# Designing a nanobody against adenosylcobinamide kinase

A loop phenylalanine is the landmark of this site on adenosylcobinamide kinase from Bacillaceae, with a tyrosine and several charged residues on nearby helices. The binder is a nanobody, numbered sequentially along its chain. All structures here are computer models, and every binding outcome is calculated from them rather than measured.

Target sequence: MQLVIGGAFSGKRNVVKNRHPGKLAWISAYDGRAVTEWKSCWDENATLVLEGWEKWLEDAIIQENDDEAVRKTLRNHFHYLMKEEQMRGEEVVLVMLEMGRGIVPMDSHYRRVRDLSGWVAQDAASLAREVHYVWHGVSERMK

Starting nanobody: QVQLQESGGGLVQAGGSLRLSCAASGNVSSIIMEGWYRQAPGKEREFVAAIMRNGSTDYADSVKGRFTISRDNAKNTVYLQMNSLKPEDTAVYYCASNDDQYWGQGTQVTVSS

Structure prediction before any mutation:
């Protein structure tokens, strides 16, 4: 499992496409797609790309007041994806927005999203085989 | 789907100001970030500014202190206020959403010396 992480408009999508030139199954929260759609949309011989985890996280915290429960659910999902990756012999790429850049928002909802996103990114980074930080359209391997 | 439409470009003298607008339509609830890129003739497209749904902003070093990005959520419109314009700011300015997932058609900004 690979993690691609960077700030807004850092070039994360191009980094993924350049690193994975084969067939892609691209599931994006920005298209209004649910994270669970990979179960039916992961084509044979395709690299799975899951983009917009901050949006899926924002949606989750609207329905759940316990941040630790949300974090645990997402960590369990990462473990499930790693198992499926191994069973299929395909790769999973997580694309995450780095939320801790710039001026901190004062709204408590967006503060929850930022803080939880940071913890979830740390969990993904600890589980990922490779971590790529994207800045100015280039990537640097962190792990 | 999201559609983005830029407006507010034009010709301005060096030291002048312009305000660009980017109106979003379609599935606007899916937008978590909006930004501006620009492309001068014969050059690569470069990042200018971004604003996130949470209100955070980011700027290219070349425009910090001169340009300000803002959003009107009621109108689903992002603004780029460009002050102290220089001939080097001459470019086609593009609005983008959710990183570079969606693009506008571009608006020309020309700064005369």
């Amino acid at each position: 499992m690979q993690l691609v992480i960077g700030g807004a408009f850092s070039g994360k999508r191009n980094v993924v496409k350049n690193r994975h030139p084969g067939k892609l199954a691209w599931i994006s929260a920005y298209d209004g797609r649910a994270v669970t759609e990979w179960k039916s949309c992961w084509d044979e011989n395709a690299t799975l790309v899951l983009e917009g985890w901050e949006k899926w996280l924002e949606d989750a915290i609207i329905q759940e007041n316990d941040d630790e429960a949300v974090r645990k659910t997402l960590r369990n999902h990462f473990h499930y994806l790693m198992k499926e990756e191994q069973m299929r012999g395909e790769e999973v790429v997580l694309v995450m927005l780095e939320m801790g850049r710039g001026i901190v928002p004062m709204d408590s909802h967006y503060r929850r999203v930022r803080d939880l996103s940071g913890w979830v990114a740390q969990d993904a980074a600890s589980l990922a085989r490779e971590v790529h930080y994207v800045w100015h359209g280039v990537s640097e391997r962190m792990k | 789907q999201v559609q983005l439409q830029e407006s507010g470009g034009g010709l301005v003298q060096a030291g002048g100001s312009l305000r660009l607008s980017c109106a979003a339509s379609g599935n606007v609830s899916s937008i978590i970030m909006e930004g501006w890129y620009r492309q001068a003739p014969g050059k690569e497209r470069e990042f200018v500014a971004a604003i996130m749904r949470n209100g955070s902003t980011d700027y290219a070093d070349s425009v910090k202190g001169r340009f300000t990005i803002s959003r009107d959520n009621a109108k689903n419109t992002v603004y780029l206020q460009m002050n102290s314009l220089k001939p080097e700011d001459t470019a086609v300015y593009y609005c983008a959403s959710n990183d570079d997932q969606y693009w506008g058609q571009g608006t020309q900004v020309t700064v005369s010396s």

Each round makes substitutions in the baseline, the best nanobody so far, and is compared with it.

## 1. What does Arg53Thr do in CDR2?

Prediction: The variant binds more weakly, and the baseline stays. Arg53 forms a salt bridge with target Glu58 and rests against target Tyr110. Short, neutral threonine probably cannot replace these contacts, though its binding pose is uncertain.

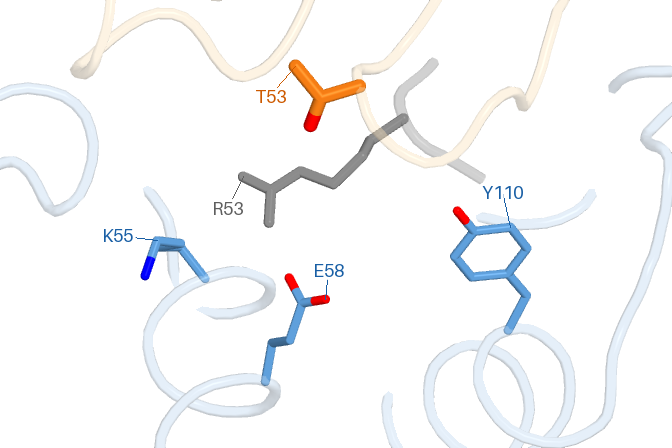
Arg53Thr near target Lys55, Glu58 and Tyr110, with the old side chain gray, the new one orange and target residues blue. Each close-up shows one of several predicted models, with close polar atoms joined by dashes; the discussion ignores those that don't recur across predictions.

## 2. How does Asn98Gly fare in CDR3?

Prediction: The modelled interaction gets much stronger, and Gly98 joins the baseline. Asn98 lies against target Tyr30, which glycine only grazes, while binder Ser30 gains packing on that ring. Removing the side chain may let the tyrosine settle better against the nanobody.

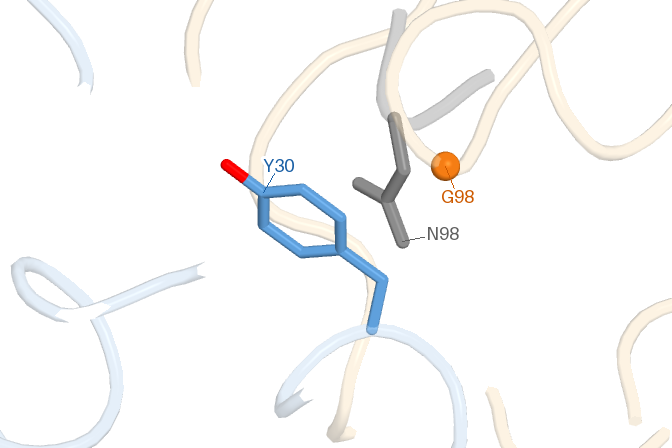
Asn98Gly beside target Tyr30.

## 3. What follows from Gln101Ala in CDR3?

Prediction: Predicted binding is essentially unchanged, so Gln101 stays. Alanine loses the hydrogen bond to target Asp31 but still touches target Arg13, suggesting that this bond adds little.

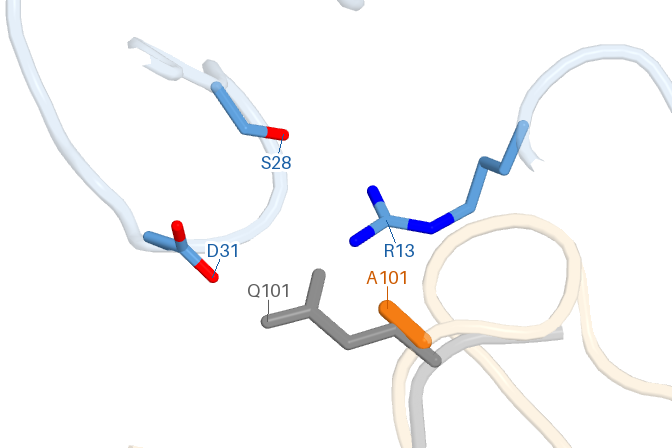
Gln101Ala with target Arg13, Ser28 and Asp31.

## 4. What do Ile32Phe, Glu34Thr, Arg53Lys and Asn54Asp do together?

Prediction: This design is predicted to bind more tightly, and all four are carried forward. In CDR1, Phe32 keeps isoleucine's contacts with target Glu54 and Lys55 and trades Tyr30 for hydrophobic Leu97 and Met99. Position 34 still just brushes target Phe9.

In CDR2, Lys53 preserves the salt bridge to target Glu58, despite approaching the positive Lys55, and position 54 stays against target Tyr110. The larger ring plausibly helps, but no substitution can be credited individually.

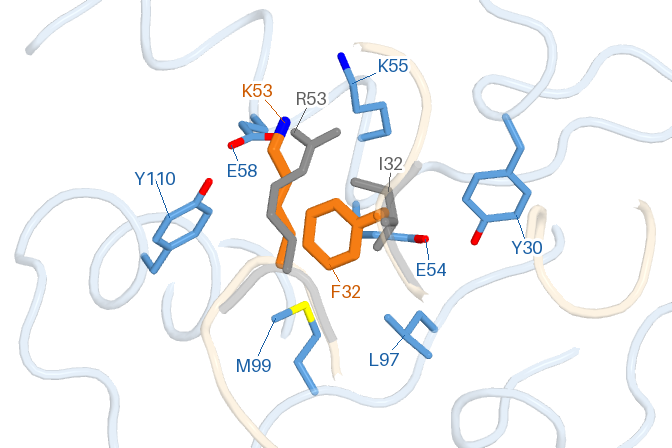
Ile32Phe and Arg53Lys among target Tyr30, Lys55, Glu58, Leu97, Met99 and Tyr110.

## 5. What happens with Met33Ser in CDR1?

Prediction: Predicted binding is sharply reduced, and Met33 is kept. Methionine spans target Ala8, Phe9, Tyr30 and Leu97, whereas serine reaches only Phe9. The small polar side chain probably leaves this hydrophobic hollow unfilled.

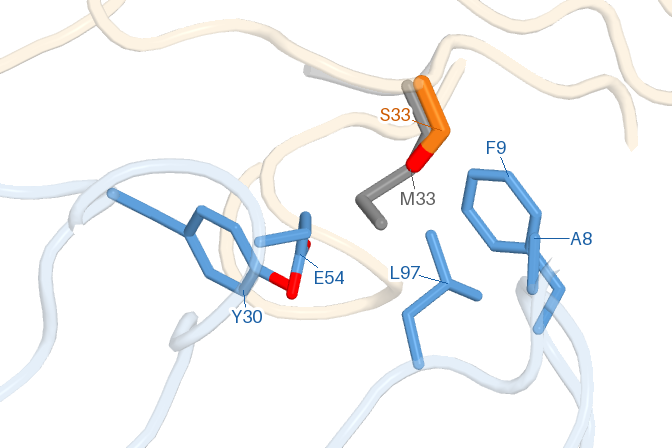
Met33Ser with target Ala8, Phe9, Tyr30 and Leu97.

## 6. How does Gly98Asp compare in CDR3?

Prediction: It is a far poorer predicted binder, so glycine remains. Aspartate puts a side chain back against target Tyr30, and binder Asp100 loses its salt bridge to target Arg13. Together with round 2, this suggests that the position needs room.

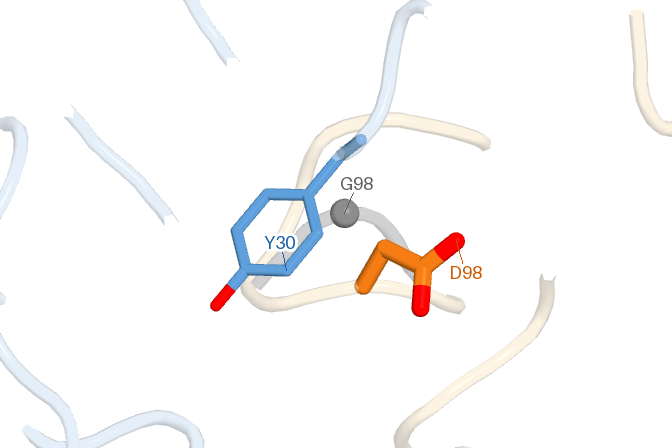
Gly98Asp beside target Tyr30.

## 7. What is the effect of Asp99Phe in CDR3?

Prediction: The substitution is expected to hurt badly and is dropped. Asp99 hydrogen-bonds to the backbone of target Phe9 and pairs with target Lys12. A phenyl ring can do neither, a likely cause, although no reliable pose emerges.

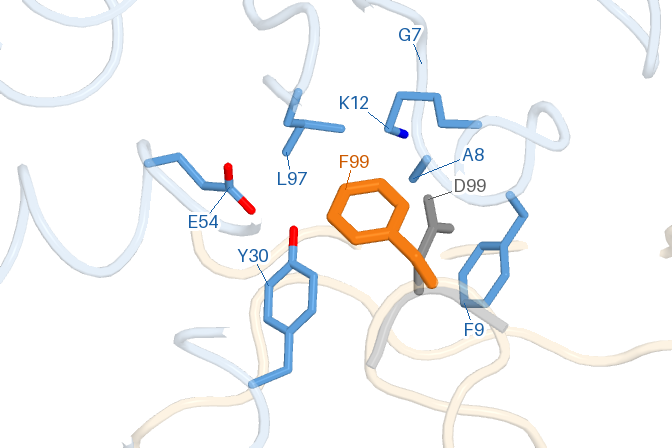
Asp99Phe laid onto the earlier design's pose, near target Phe9 and Lys12.

## 8. Where does Phe32Pro lead in CDR1?

Prediction: The modelled interaction gets much weaker, and Phe32 stays. Proline touches only target Tyr30, giving up Glu54, Lys55, Leu97 and Met99. Binder Ser30 also loses its hydrogen bond and Met33 its contact with Tyr30, so proline may distort the loop too.

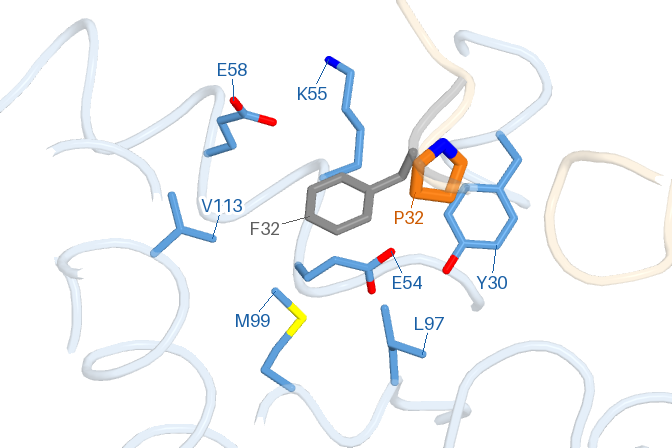
Phe32Pro with target Tyr30, Glu54, Lys55, Leu97 and Met99.

## 9. What comes of Ser30Asn, Thr34Ser, Gly35Tyr and Asp58Asn?

Prediction: The combination binds far more weakly and is set aside. In the baseline's CDR1, Ser30 hydrogen-bonds to the backbone of target Tyr30, while Thr34 and Gly35 skim target Phe9. Asp58 in CDR2 has no consistent partner. Tyrosine might crowd Phe9, but the pose is uncertain and the cause cannot be isolated.

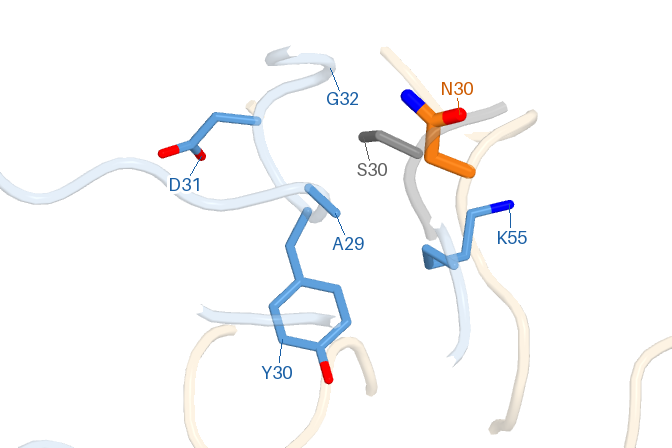
Ser30Asn near target Ala29, Tyr30 and Asp31.

## 10. What does Ala50Asp do in CDR2?

Prediction: Predicted binding is greatly reduced, leaving Ala50 in place. Both side chains touch target Phe9, but with aspartate, framework Phe47 loses its contact with that ring. A charge probably suits this nonpolar pocket poorly.

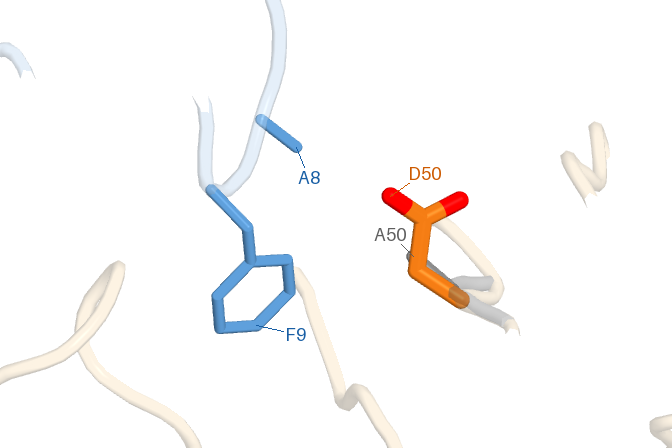
Ala50Asp beside target Ala8 and Phe9.

## 11. How does Met33Ile fare in CDR1?

Prediction: It is a poorer predicted binder, and methionine stays. Isoleucine retains target Ala8, Phe9 and Leu97 but misses Tyr30. The penalty is milder than serine's, suggesting that hydrophobicity and reach both matter.

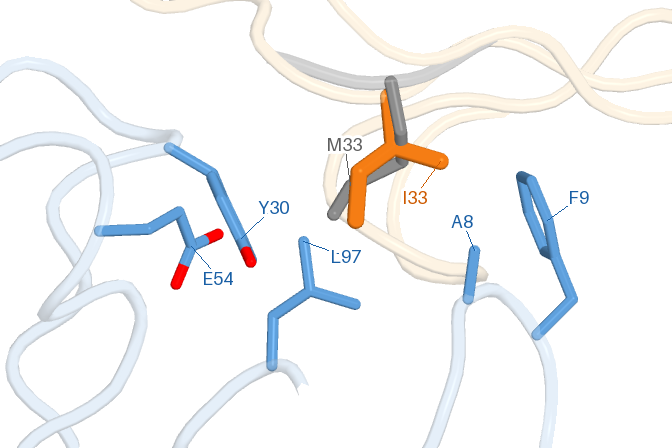
Met33Ile with target Ala8, Phe9, Tyr30 and Leu97.

## 12. What happens with Met52Ile in CDR2?

Prediction: Predicted binding is improved, and Ile52 enters the baseline. Both side chains sit against target Ala8 and Leu97. Elsewhere, binder Phe32 gains contact with target Tyr30, and binder Asp54 with target Met99. The compact, branched side chain may let its neighbours fit more closely.

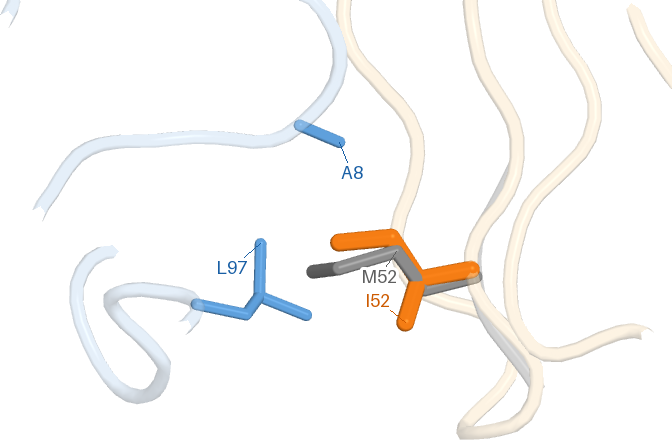
Met52Ile against target Ala8 and Leu97.

## 13. What follows from Ile52Tyr in CDR2?

Prediction: The variant is predicted to bind much more weakly, so Ile52 remains. Tyrosine may be too bulky for isoleucine's place beside target Ala8 and Leu97, though there is no dependable pose to confirm this.

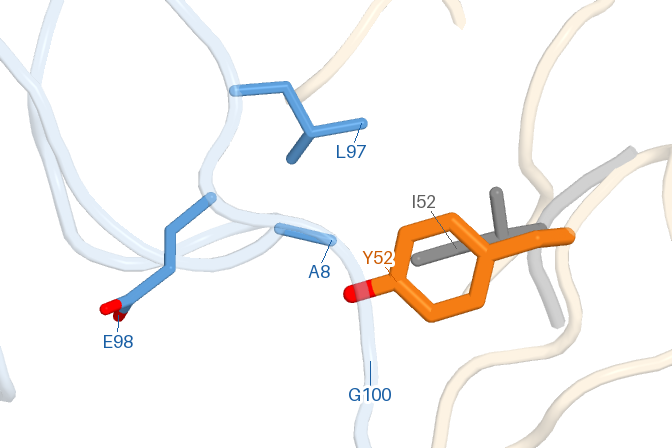
Ile52Tyr near target Ala8, Leu97, Glu98 and Gly100.

## 14. How does Tyr102Asn compare in CDR3?

Prediction: The modelled interaction gets weaker, and Tyr102 is retained. Tyrosine hydrogen-bonds to target Asp31, while asparagine, probably too short, finds no lasting partner. Binder Gln101 also loses a hydrogen bond to target Arg13.

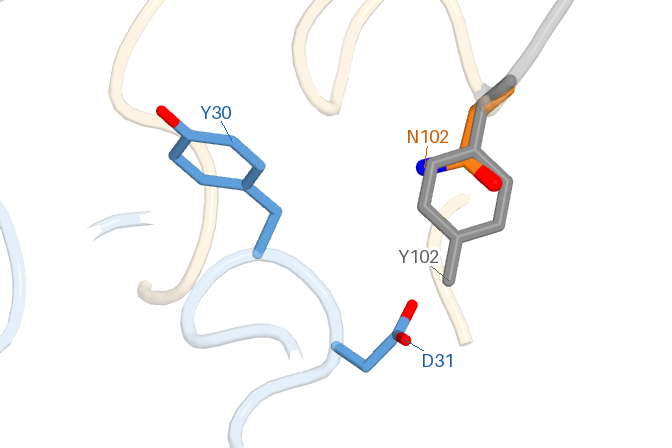
Tyr102Asn near target Tyr30 and Asp31.

## 15. What do Ser30Ile, Met33Ser, Gly98Asn and Asp100Glu do together?

Prediction: They are expected to hurt greatly, and none is kept. In CDR1, Ile30 loses the hydrogen bond to target Tyr30, and Ser33 reaches only target Phe9. In CDR3, Asn98 again meets Tyr30, while Glu100 touches Phe9 instead of pairing with target Arg13. Rounds 2 and 5 implicate Asn98 and Ser33, but the other two are untested alone.

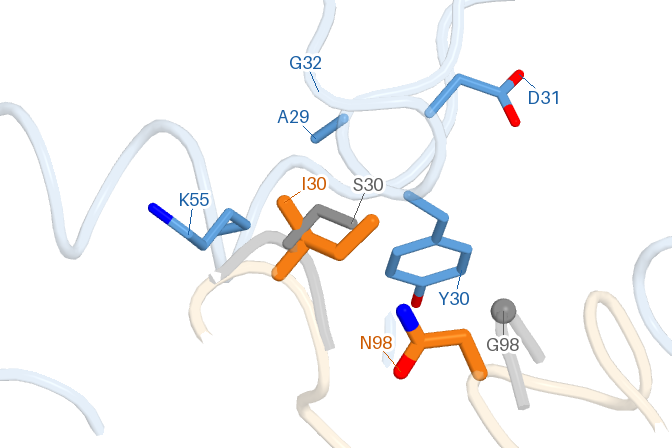
Ser30Ile and Gly98Asn around target Tyr30, Asp31 and Lys55.

## 16. What is the effect of Ile52Pro in CDR2?

Prediction: This is a much poorer predicted binder, and the baseline stands. Proline may disturb the backbone and forfeit isoleucine's packing on target Ala8 and Leu97, but its pose is unresolved.

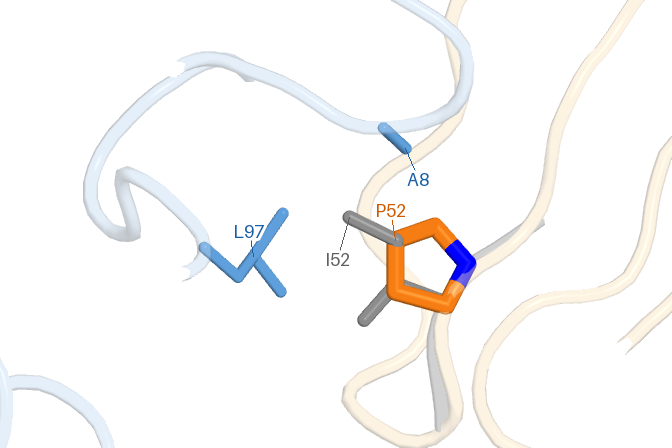
Ile52Pro beside target Ala8 and Leu97.

## 17. Where does Gly35Glu lead in CDR1?

Prediction: Predicted binding is strongly reduced, so Gly35 stays. Glycine lies just within reach of target Phe9. Glutamate, like tyrosine in round 9, may take space the ring needs, although neither variant can be placed reliably.

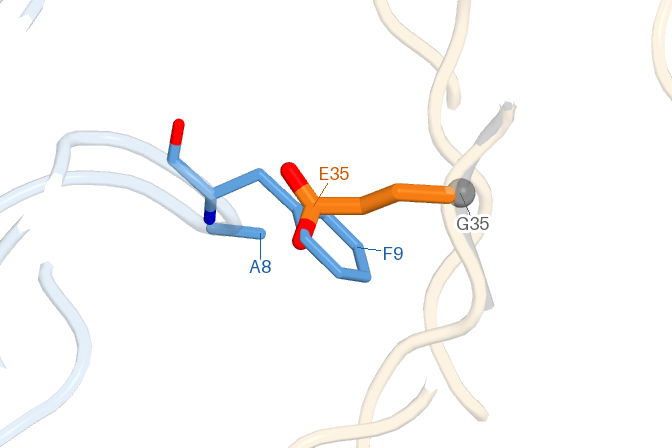
Gly35Glu laid onto the earlier design's pose, near target Ala8 and Phe9.

## 18. What comes of Ser30Asn, Phe32Gly, Lys53Phe and Asp100Asn?

Prediction: The modelled interaction gets far weaker, and the set is discarded. In CDR1, Asn30 touches target Tyr30 without the hydrogen bond, and Gly32 loses the ring's broad packing. Phe53 in CDR2 contacts target Glu54, Met99, Tyr110 and Val113 but cannot pair with Glu58. Asn100 in CDR3 gives up target Arg13 for Phe9. These losses probably outweigh the new packing, though their shares are unknown.

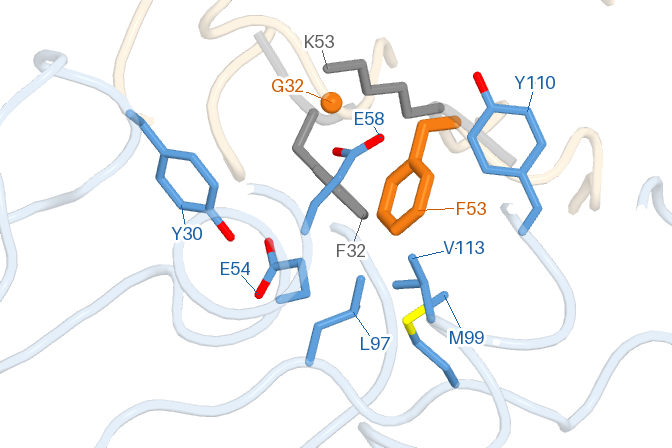
Lys53Phe and Phe32Gly among target Tyr30, Glu54, Glu58, Met99 and Tyr110.

## Which design comes out ahead?

The round 12 design is best overall, carrying Ile32Phe, Glu34Thr, Met52Ile, Arg53Lys, Asn54Asp and Asn98Gly. It is predicted to bind much more tightly than the starting nanobody, with a confidently modelled interface.

Final nanobody: QVQLQESGGGLVQAGGSLRLSCAASGNVSSIFMTGWYRQAPGKEREFVAAIIKDGSTDYADSVKGRFTISRDNAKNTVYLQMNSLKPEDTAVYYCASGDDQYWGQGTQVTVSS

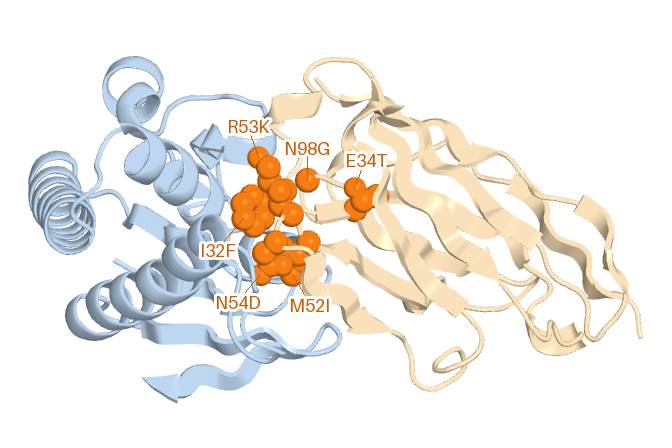
The final complex, with the target pale blue, the binder pale orange and side chains that differ from the start as orange spheres.

## What does this target want from a binder?

The predictions favor a nonpolar cradle for target Phe9, formed by binder Tyr37, Phe47 and Ala50, with Gly35 leaving room. On the adjoining patch around target Leu97, they favor a long, flexible Met33, a compact Ile52 and, less firmly isolated, an aromatic Phe32. Beside target Tyr30, glycine is the preferred residue at binder position 98.

The favored designs also match the target's charges: binder Asp99 with Lys12, Asp100 with Arg13, and lysine or arginine at 53 with Glu58. Binder Ser30 and Tyr102 supply hydrogen bonds to target Tyr30 and Asp31, while Gln101 appears replaceable.

The predictions argue against charge at binder position 50, bulk at 35 or 98, tyrosine at 52, proline at 32 or 52, shortening Met33 or Tyr102, and removing the charge at 53 or 99.